# Single and paired swaps in an antibody Fv against barrier-to-autointegration factor

Target, barrier-to-autointegration factor: MTTSQKHRDFVAEPMGEKPVGSLAGIGEVLGKKLEERGFDKAYVVLGQFLVLKKDEDLFREWLKDTCGANAKQSRDCFGCLREWCDAFL

Starting Fv (heavy chain H: and light chain L:, each numbered sequentially): VH: QVQLVQSGAEVKKPGASVKVSCKASGYDFIDSFMNWMRQAPGQGLEWMGWIFPLVGVTTYADKFQGRVTFTLDTSISTAYMELSRLRSDDTAVYYCARLGIIDPSDLEGYGIWGQGTLVTVSS VL: DVVMTQSPLSLPVTLGQPASISCRSSQSPVNPTAERRRHWYLQKPGQSPQLLIYLLSNRASGVPDRFSGSGSGTDFTLKISRVEAEDVGVYYCMQAIDMLYTFGQGTKLEIK

The two are predicted to dock like this:
């Protein structure tokens, strides 16, 4: 199984000031909902991921509760952040 | 210019605490991890931990867990490292540095270290 | 805990000759992306450490092309194709695994 192009693009470089919608699994609809709750940049979501100690179940549940992510979307976002951390942290 | 400027040298007695400051300039302080390292005289580098200023999350190396605390004053872009119950083998130069990569310019942060703060612990 | 073992610990080199420093991690990376979290620092006499190589093989800004990094699995290497007088100092490898950072013991490079 391969990752999406969006995933590969995100983990290829430092995240910088990239918008939250740059994360795999986070499209325009989920991105807008996250922005409304103050998660407008990918690094702000990374902050929450680290608060949850990179725990898959806790992070995916948080994402579902916060912006309504489905199982695929939350898995993709988690995997994207995990791989980014593996590459840069 | 990205800069990390540390507080001056300190002399402490065993059992005391020390608090070293690290003032950042030239970048958005909350967006990058701040790391702390030390180097005992004639010895190698030893990583103590990091803090992510955006959320205040810390990670401490096991050796220092329970004795070290990282704190922040974001209003003046300053990070602090406090080490308690000092022993003579805590004598070292202490460094703050950017070692994480979050923003496009953060690669230069890997090379940005404070000038070091000598802490001498003697009876 | 991750242990980083550098070899050699002392490296006397004749000016103009190549030098090679190796580093071995006690923990195997779980994927090729994790292998890239390997960095090299140089601490020149009396100075703070400076970044040489980041993410295994990328030279930091201002670092001459005589420096190169490579590796795979648990092993990674810094090479200097021709040592110059300004290269003296202590070289440290560093690896990040699970947000815990570990430095090697250091390799002191000297001109003999």

The structures and binding effects described here, however plausible, were predicted and not measured.

## Trial 1: H:F33H

In the starting design, H:F33 of CDR-H1 lay against target L50 and L89. Swapping it for histidine reduced predicted binding. The histidine hydrogen-bonded to the L89 backbone but left L50, and the pose shifted, costing contacts with target Y43, G47 and V51. A polar ring probably suited these leucines less well.

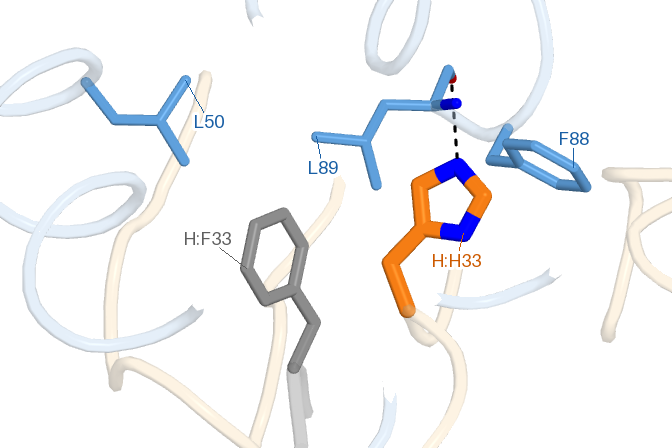
H:F33H beside target L50 and L89, with the old side chain gray, the new one orange and target residues blue. These views use one predicted model apiece and draw its polar contacts as dashes; the text follows the consensus of the predictions, so the two can differ.

## Trial 2: H:G109F and L:T33Y

H:G109 in CDR-H3 had no stable target contact, while L:T33 in CDR-L1 touched target A87. The predicted effect of the pair was positive, and this design became the current lead. L:Y33 hydrogen-bonded to target E83 and covered E83, D86 and A87, while L:N31 also reached D86. H:F109 made no lasting contact, so the tyrosine seemed the likelier contributor, although neither swap was tested alone.

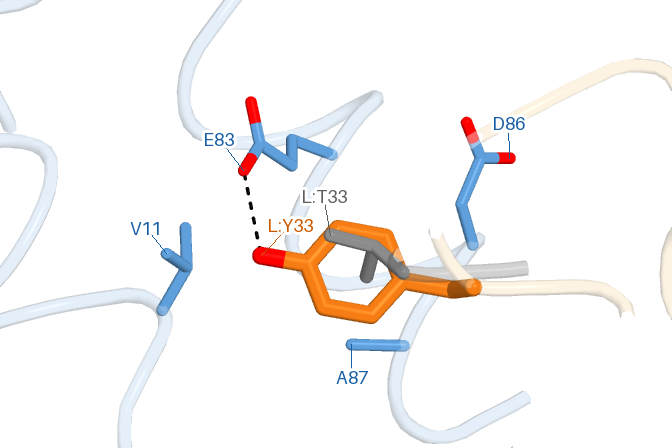
L:T33Y with target V11, E83, D86 and A87.

## Trial 3: H:L54Y

Tyrosine replaced H:L54, a CDR-H2 residue resting on target Y43. The modelled interface deteriorated relative to the current lead. The ring added target V44, and some contacts formed elsewhere, but hydrogen bonds from L:Y33 to target E83 and from L:R37 to target D86 disappeared. The extra bulk may have unsettled the wider fit.

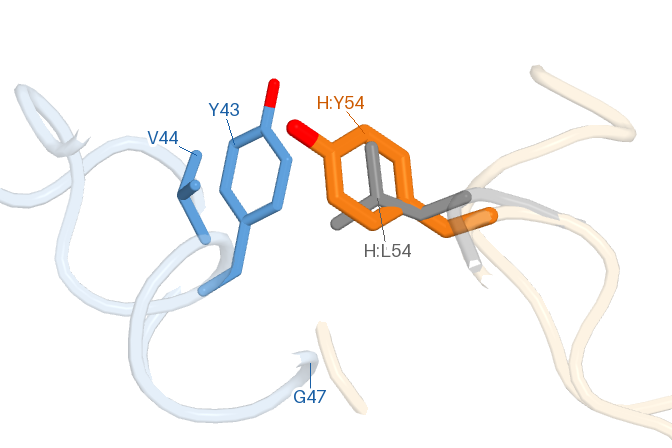
H:L54Y with target Y43, V44 and G47.

## Trial 4: H:D28N

H:D28 in CDR-H1 sat near the similarly charged target E17. With asparagine there, predicted binding was essentially unchanged, and the swap was not kept. The amide removed the charge pairing but found no steady partner, suggesting that any repulsion here had cost little.

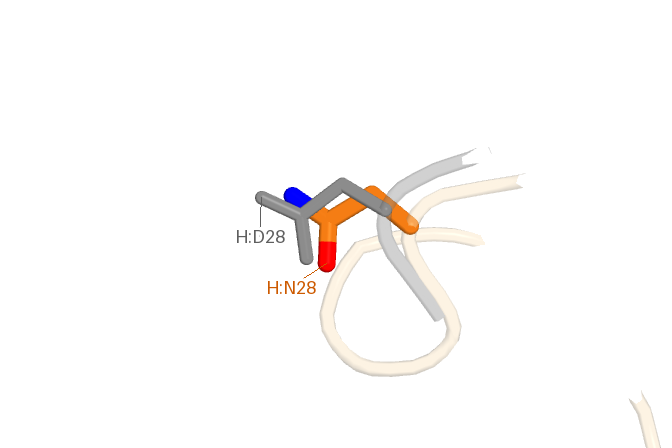
H:D28N, with no target residue near enough to be drawn.

## Trial 5: H:V57F

H:V57 in CDR-H2, which contacted target V51, was changed to phenylalanine. The predicted effect was negative. The ring met target L50 instead of V51, so the compact valine apparently fitted this helical surface better.

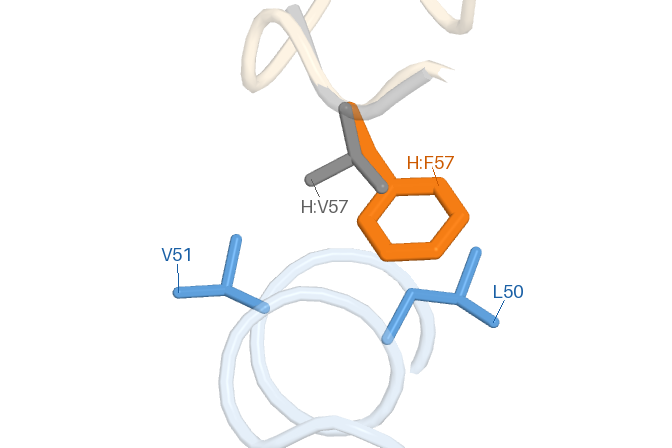
H:V57F with target L50 and V51.

## Trial 6: H:I101Y and H:I102R

In CDR-H3, H:I101 leaned on target P14, and H:I102 shared a backbone hydrogen bond with target G16. Swapping both greatly reduced predicted binding. The tyrosine met target F88 and the arginine target M15 and W84, but both original contacts vanished, as did that between L:N31 and target D86. The larger side chains may have pulled CDR-H3 out of register with the target loop, though their separate effects were unresolved.

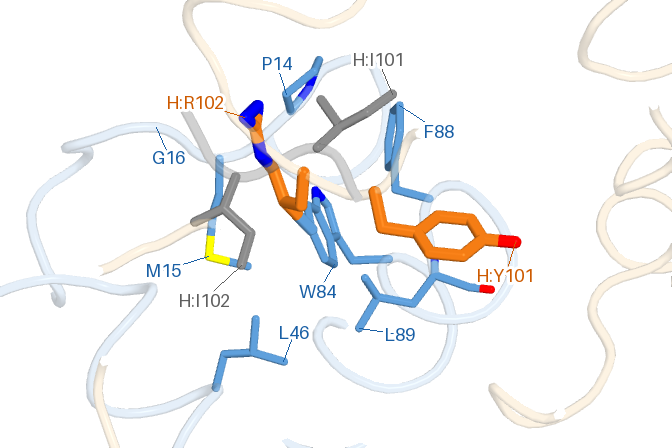
H:I101Y and H:I102R with target P14, M15, G16, W84 and F88.

## Trial 7: H:W50L and L:L55V

H:W50 in CDR-H2 lacked a consistent target contact, whereas L:L55 in CDR-L2 touched target F88. With both made smaller, the modelled interface deteriorated. Neither new residue engaged the target steadily, although L:M99 gained a backbone hydrogen bond with target L89. Lost packing against F88, lost support from the tryptophan within the Fv, or both could have been responsible.

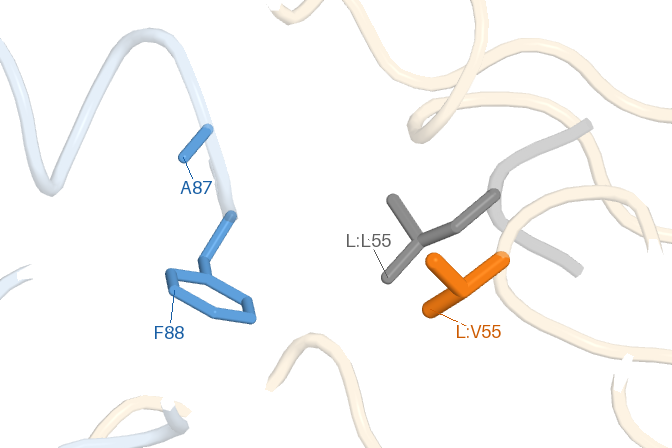
L:L55V with target A87 and F88.

## Trial 8: H:V55N and L:R37Y

H:V55 in CDR-H2 sat against target G47 and V51. L:R37 in CDR-L1 lay along target D86 and A87 and hydrogen-bonded to the D86 backbone. Together the swaps had a strongly negative predicted effect. The complex could not be modelled reliably, leaving no new contacts to interpret. A polar amide on a nonpolar patch and a rigid ring replacing a flexible arginine were both plausible causes.

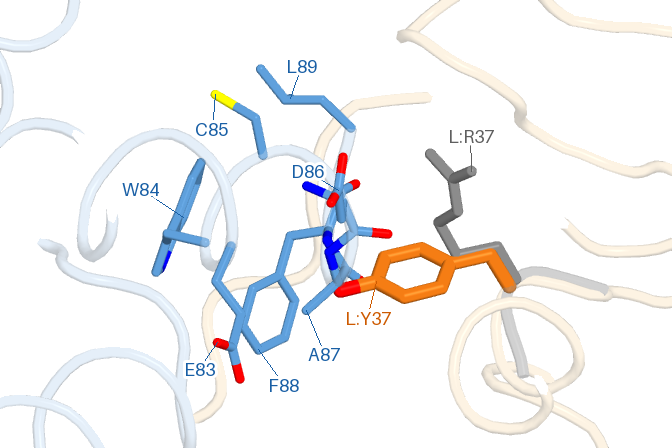
L:R37Y laid onto the earlier design's pose, near target D86, A87, F88 and L89.

## Trial 9: H:D106F and L:R37F

Phenylalanine replaced both H:D106 in CDR-H3, which only grazed target P14, and L:R37, which contacted target D86 and A87. Predicted binding was sharply reduced. Again, no trustworthy pose emerged. The ring at L:37 shared with trial 8 suggested that aromatic side chains fitted poorly there, but each had come with a second swap.

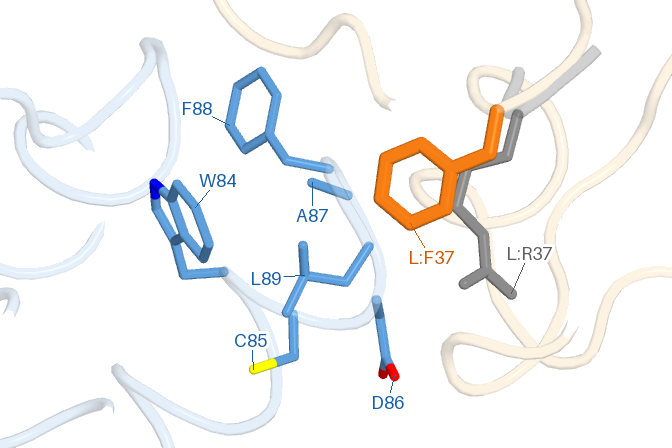
L:R37F superimposed on the earlier design's pose, near target D86, A87, F88 and L89.

## Trial 10: H:L54I and L:Y33R

H:L54 touched target Y43, while L:Y33 spanned target E83, D86 and A87 and hydrogen-bonded to E83. After the two swaps, the modelled interface deteriorated markedly. The isoleucine still met Y43, and the arginine formed a salt bridge with E83 and a hydrogen bond to the backbone of target V11. However, both L:33 and L:N31 lost D86. The new polar bonds perhaps failed to repay that packing, although the isoleucine could also have contributed.

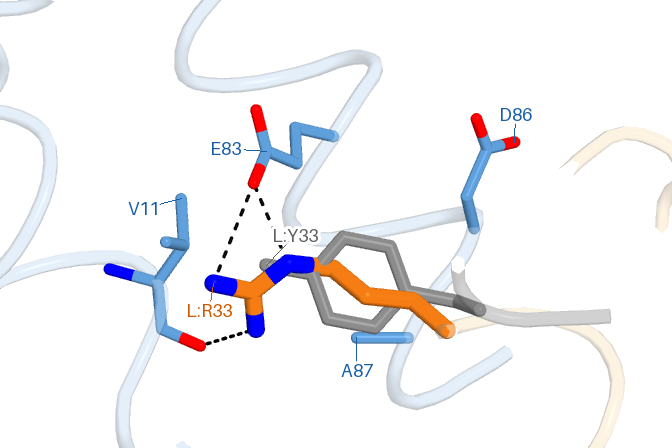
L:Y33R with target V11, E83, D86 and A87.

## Trial 11: L:Y33K

L:Y33, with the same contacts to target E83, D86 and A87, was next swapped alone for lysine. The predicted effect was negative. Lysine hydrogen-bonded to the backbone of target V11 and kept E83 and A87, but lost D86 and the hydrogen bond to E83. Despite its acidity, this patch seemed to prefer a broad ring to a flexible, positively charged chain.

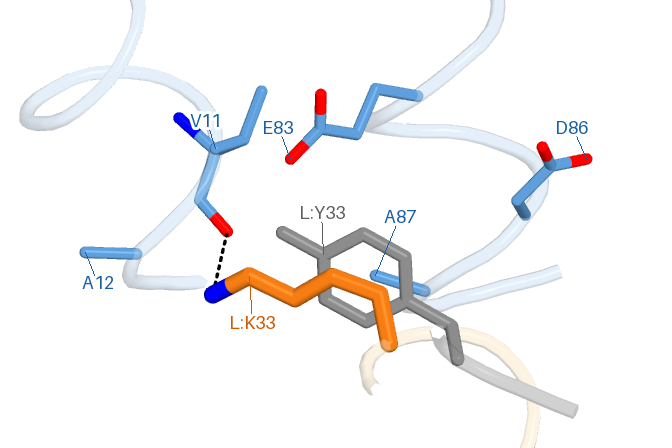
L:Y33K with target V11, E83, D86 and A87.

## Trial 12: H:D31L

H:D31 in CDR-H1 touched and hydrogen-bonded to target Y43, but also lay near the acidic target E17. Leucine improved predicted binding, and this variant became the current lead. It kept the Y43 packing without the hydrogen bond. Elsewhere, H:I101, L:N31 and L:Y101 gained hydrogen bonds to target F88, D86 and L89, respectively, while L:Y33 lost its bond to target E83. Removing a repulsive charge while offering Y43 a nonpolar neighbor probably explained the gain.

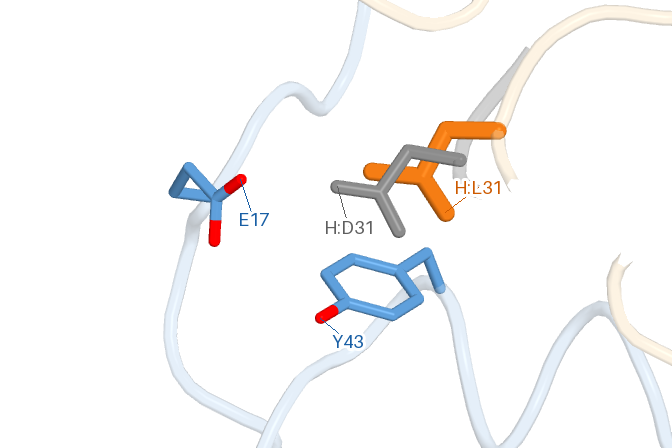
H:D31L with target E17 and Y43.

## Trial 13: L:R37N

In the current lead, L:R37 now stretched along target D86 through L89 and hydrogen-bonded to the L89 backbone. The modelled interface improved with asparagine, and the swap was carried forward. L:N37 made just a hydrogen bond to the D86 backbone. A short, neutral amide may have satisfied that backbone with less crowding and less loss of flexibility.

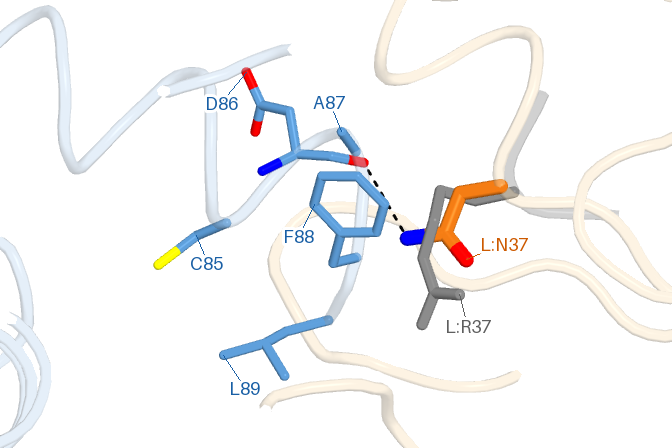
L:R37N with target D86, A87, F88 and L89.

## Trial 14: L:Y33F

L:Y33, by then resting on target V11, E83, D86 and A87, was swapped for phenylalanine. The predicted effect was about neutral, and the current lead kept its tyrosine. Phenylalanine retained all these contacts except D86, implying that the ring mattered more than the hydroxyl.

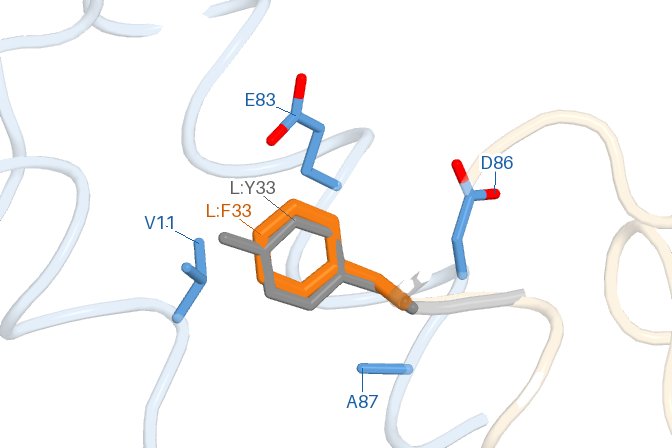
L:Y33F with target V11, E83, D86 and A87.

## Trial 15: L:A34Y

Tyrosine replaced L:A34, a CDR-L1 residue that only brushed target D86. Predicted binding remained about the same, so the swap was not adopted. The new ring lay against D86 and hydrogen-bonded to it, and L:Y33 regained its bond to target E83, but H:I101 lost its packing against target F88. These changes may have cancelled out.

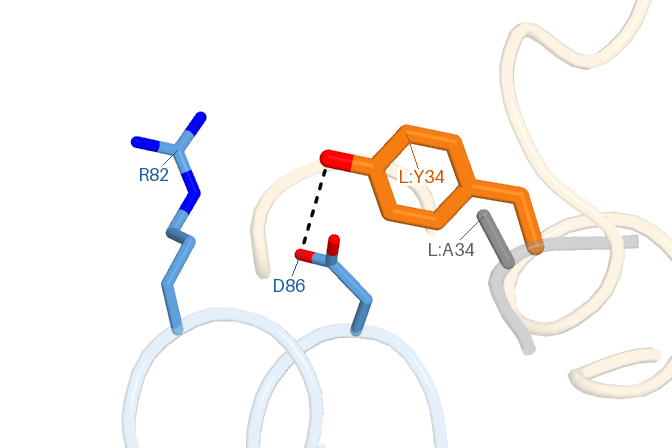
L:A34Y with target R82 and D86.

## The design carrying H:D31L, H:G109F, L:T33Y and L:R37N

Best design overall: VH: QVQLVQSGAEVKKPGASVKVSCKASGYDFILSFMNWMRQAPGQGLEWMGWIFPLVGVTTYADKFQGRVTFTLDTSISTAYMELSRLRSDDTAVYYCARLGIIDPSDLEFYGIWGQGTLVTVSS VL: DVVMTQSPLSLPVTLGQPASISCRSSQSPVNPYAERNRHWYLQKPGQSPQLLIYLLSNRASGVPDRFSGSGSGTDFTLKISRVEAEDVGVYYCMQAIDMLYTFGQGTKLEIK

Its predicted binding was greatly improved over the start, and its interface was modelled with confidence.

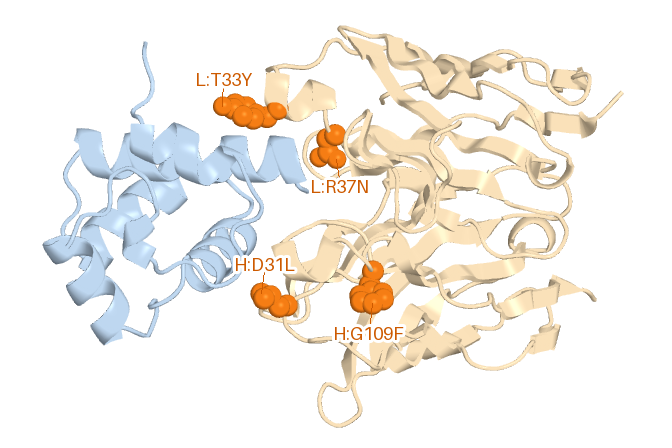
The final complex, with the target pale blue, the binder pale orange and side chains that differ from the start as orange spheres.

The predictions favored nonpolar side chains along the target helix from Y43 to V51. H:L31 and H:L54 met Y43, H:F33 and H:F52 met L50, and the compact H:V55 and H:V57 met V51. Nearby, L:M99 lay against target L50, K54 and L89, and L:D98 formed a salt bridge with K54. In CDR-H3, the favored arrangement placed H:I101 against target P14 and F88 and paired the H:I102 backbone with target M15 and G16. At the target's C-terminal end, the models preferred an aromatic ring at L:33 and a short hydrogen-bonding amide at L:37, with L:N31 bonded to target D86 and L:L55 reaching target F88.

The predictions disfavored histidine at H:33, larger rings at H:54 and H:57, aspartate at H:31 and a positive charge at L:33. Evidence against rings at L:37, asparagine at H:55, bulkier residues at H:101 and H:102, and smaller ones at H:50 and L:55 came only from paired swaps. Added hydrogen bonds or salt bridges did not reliably improve predicted binding, which appeared to depend more on a side chain's shape and polarity matching its patch of the target.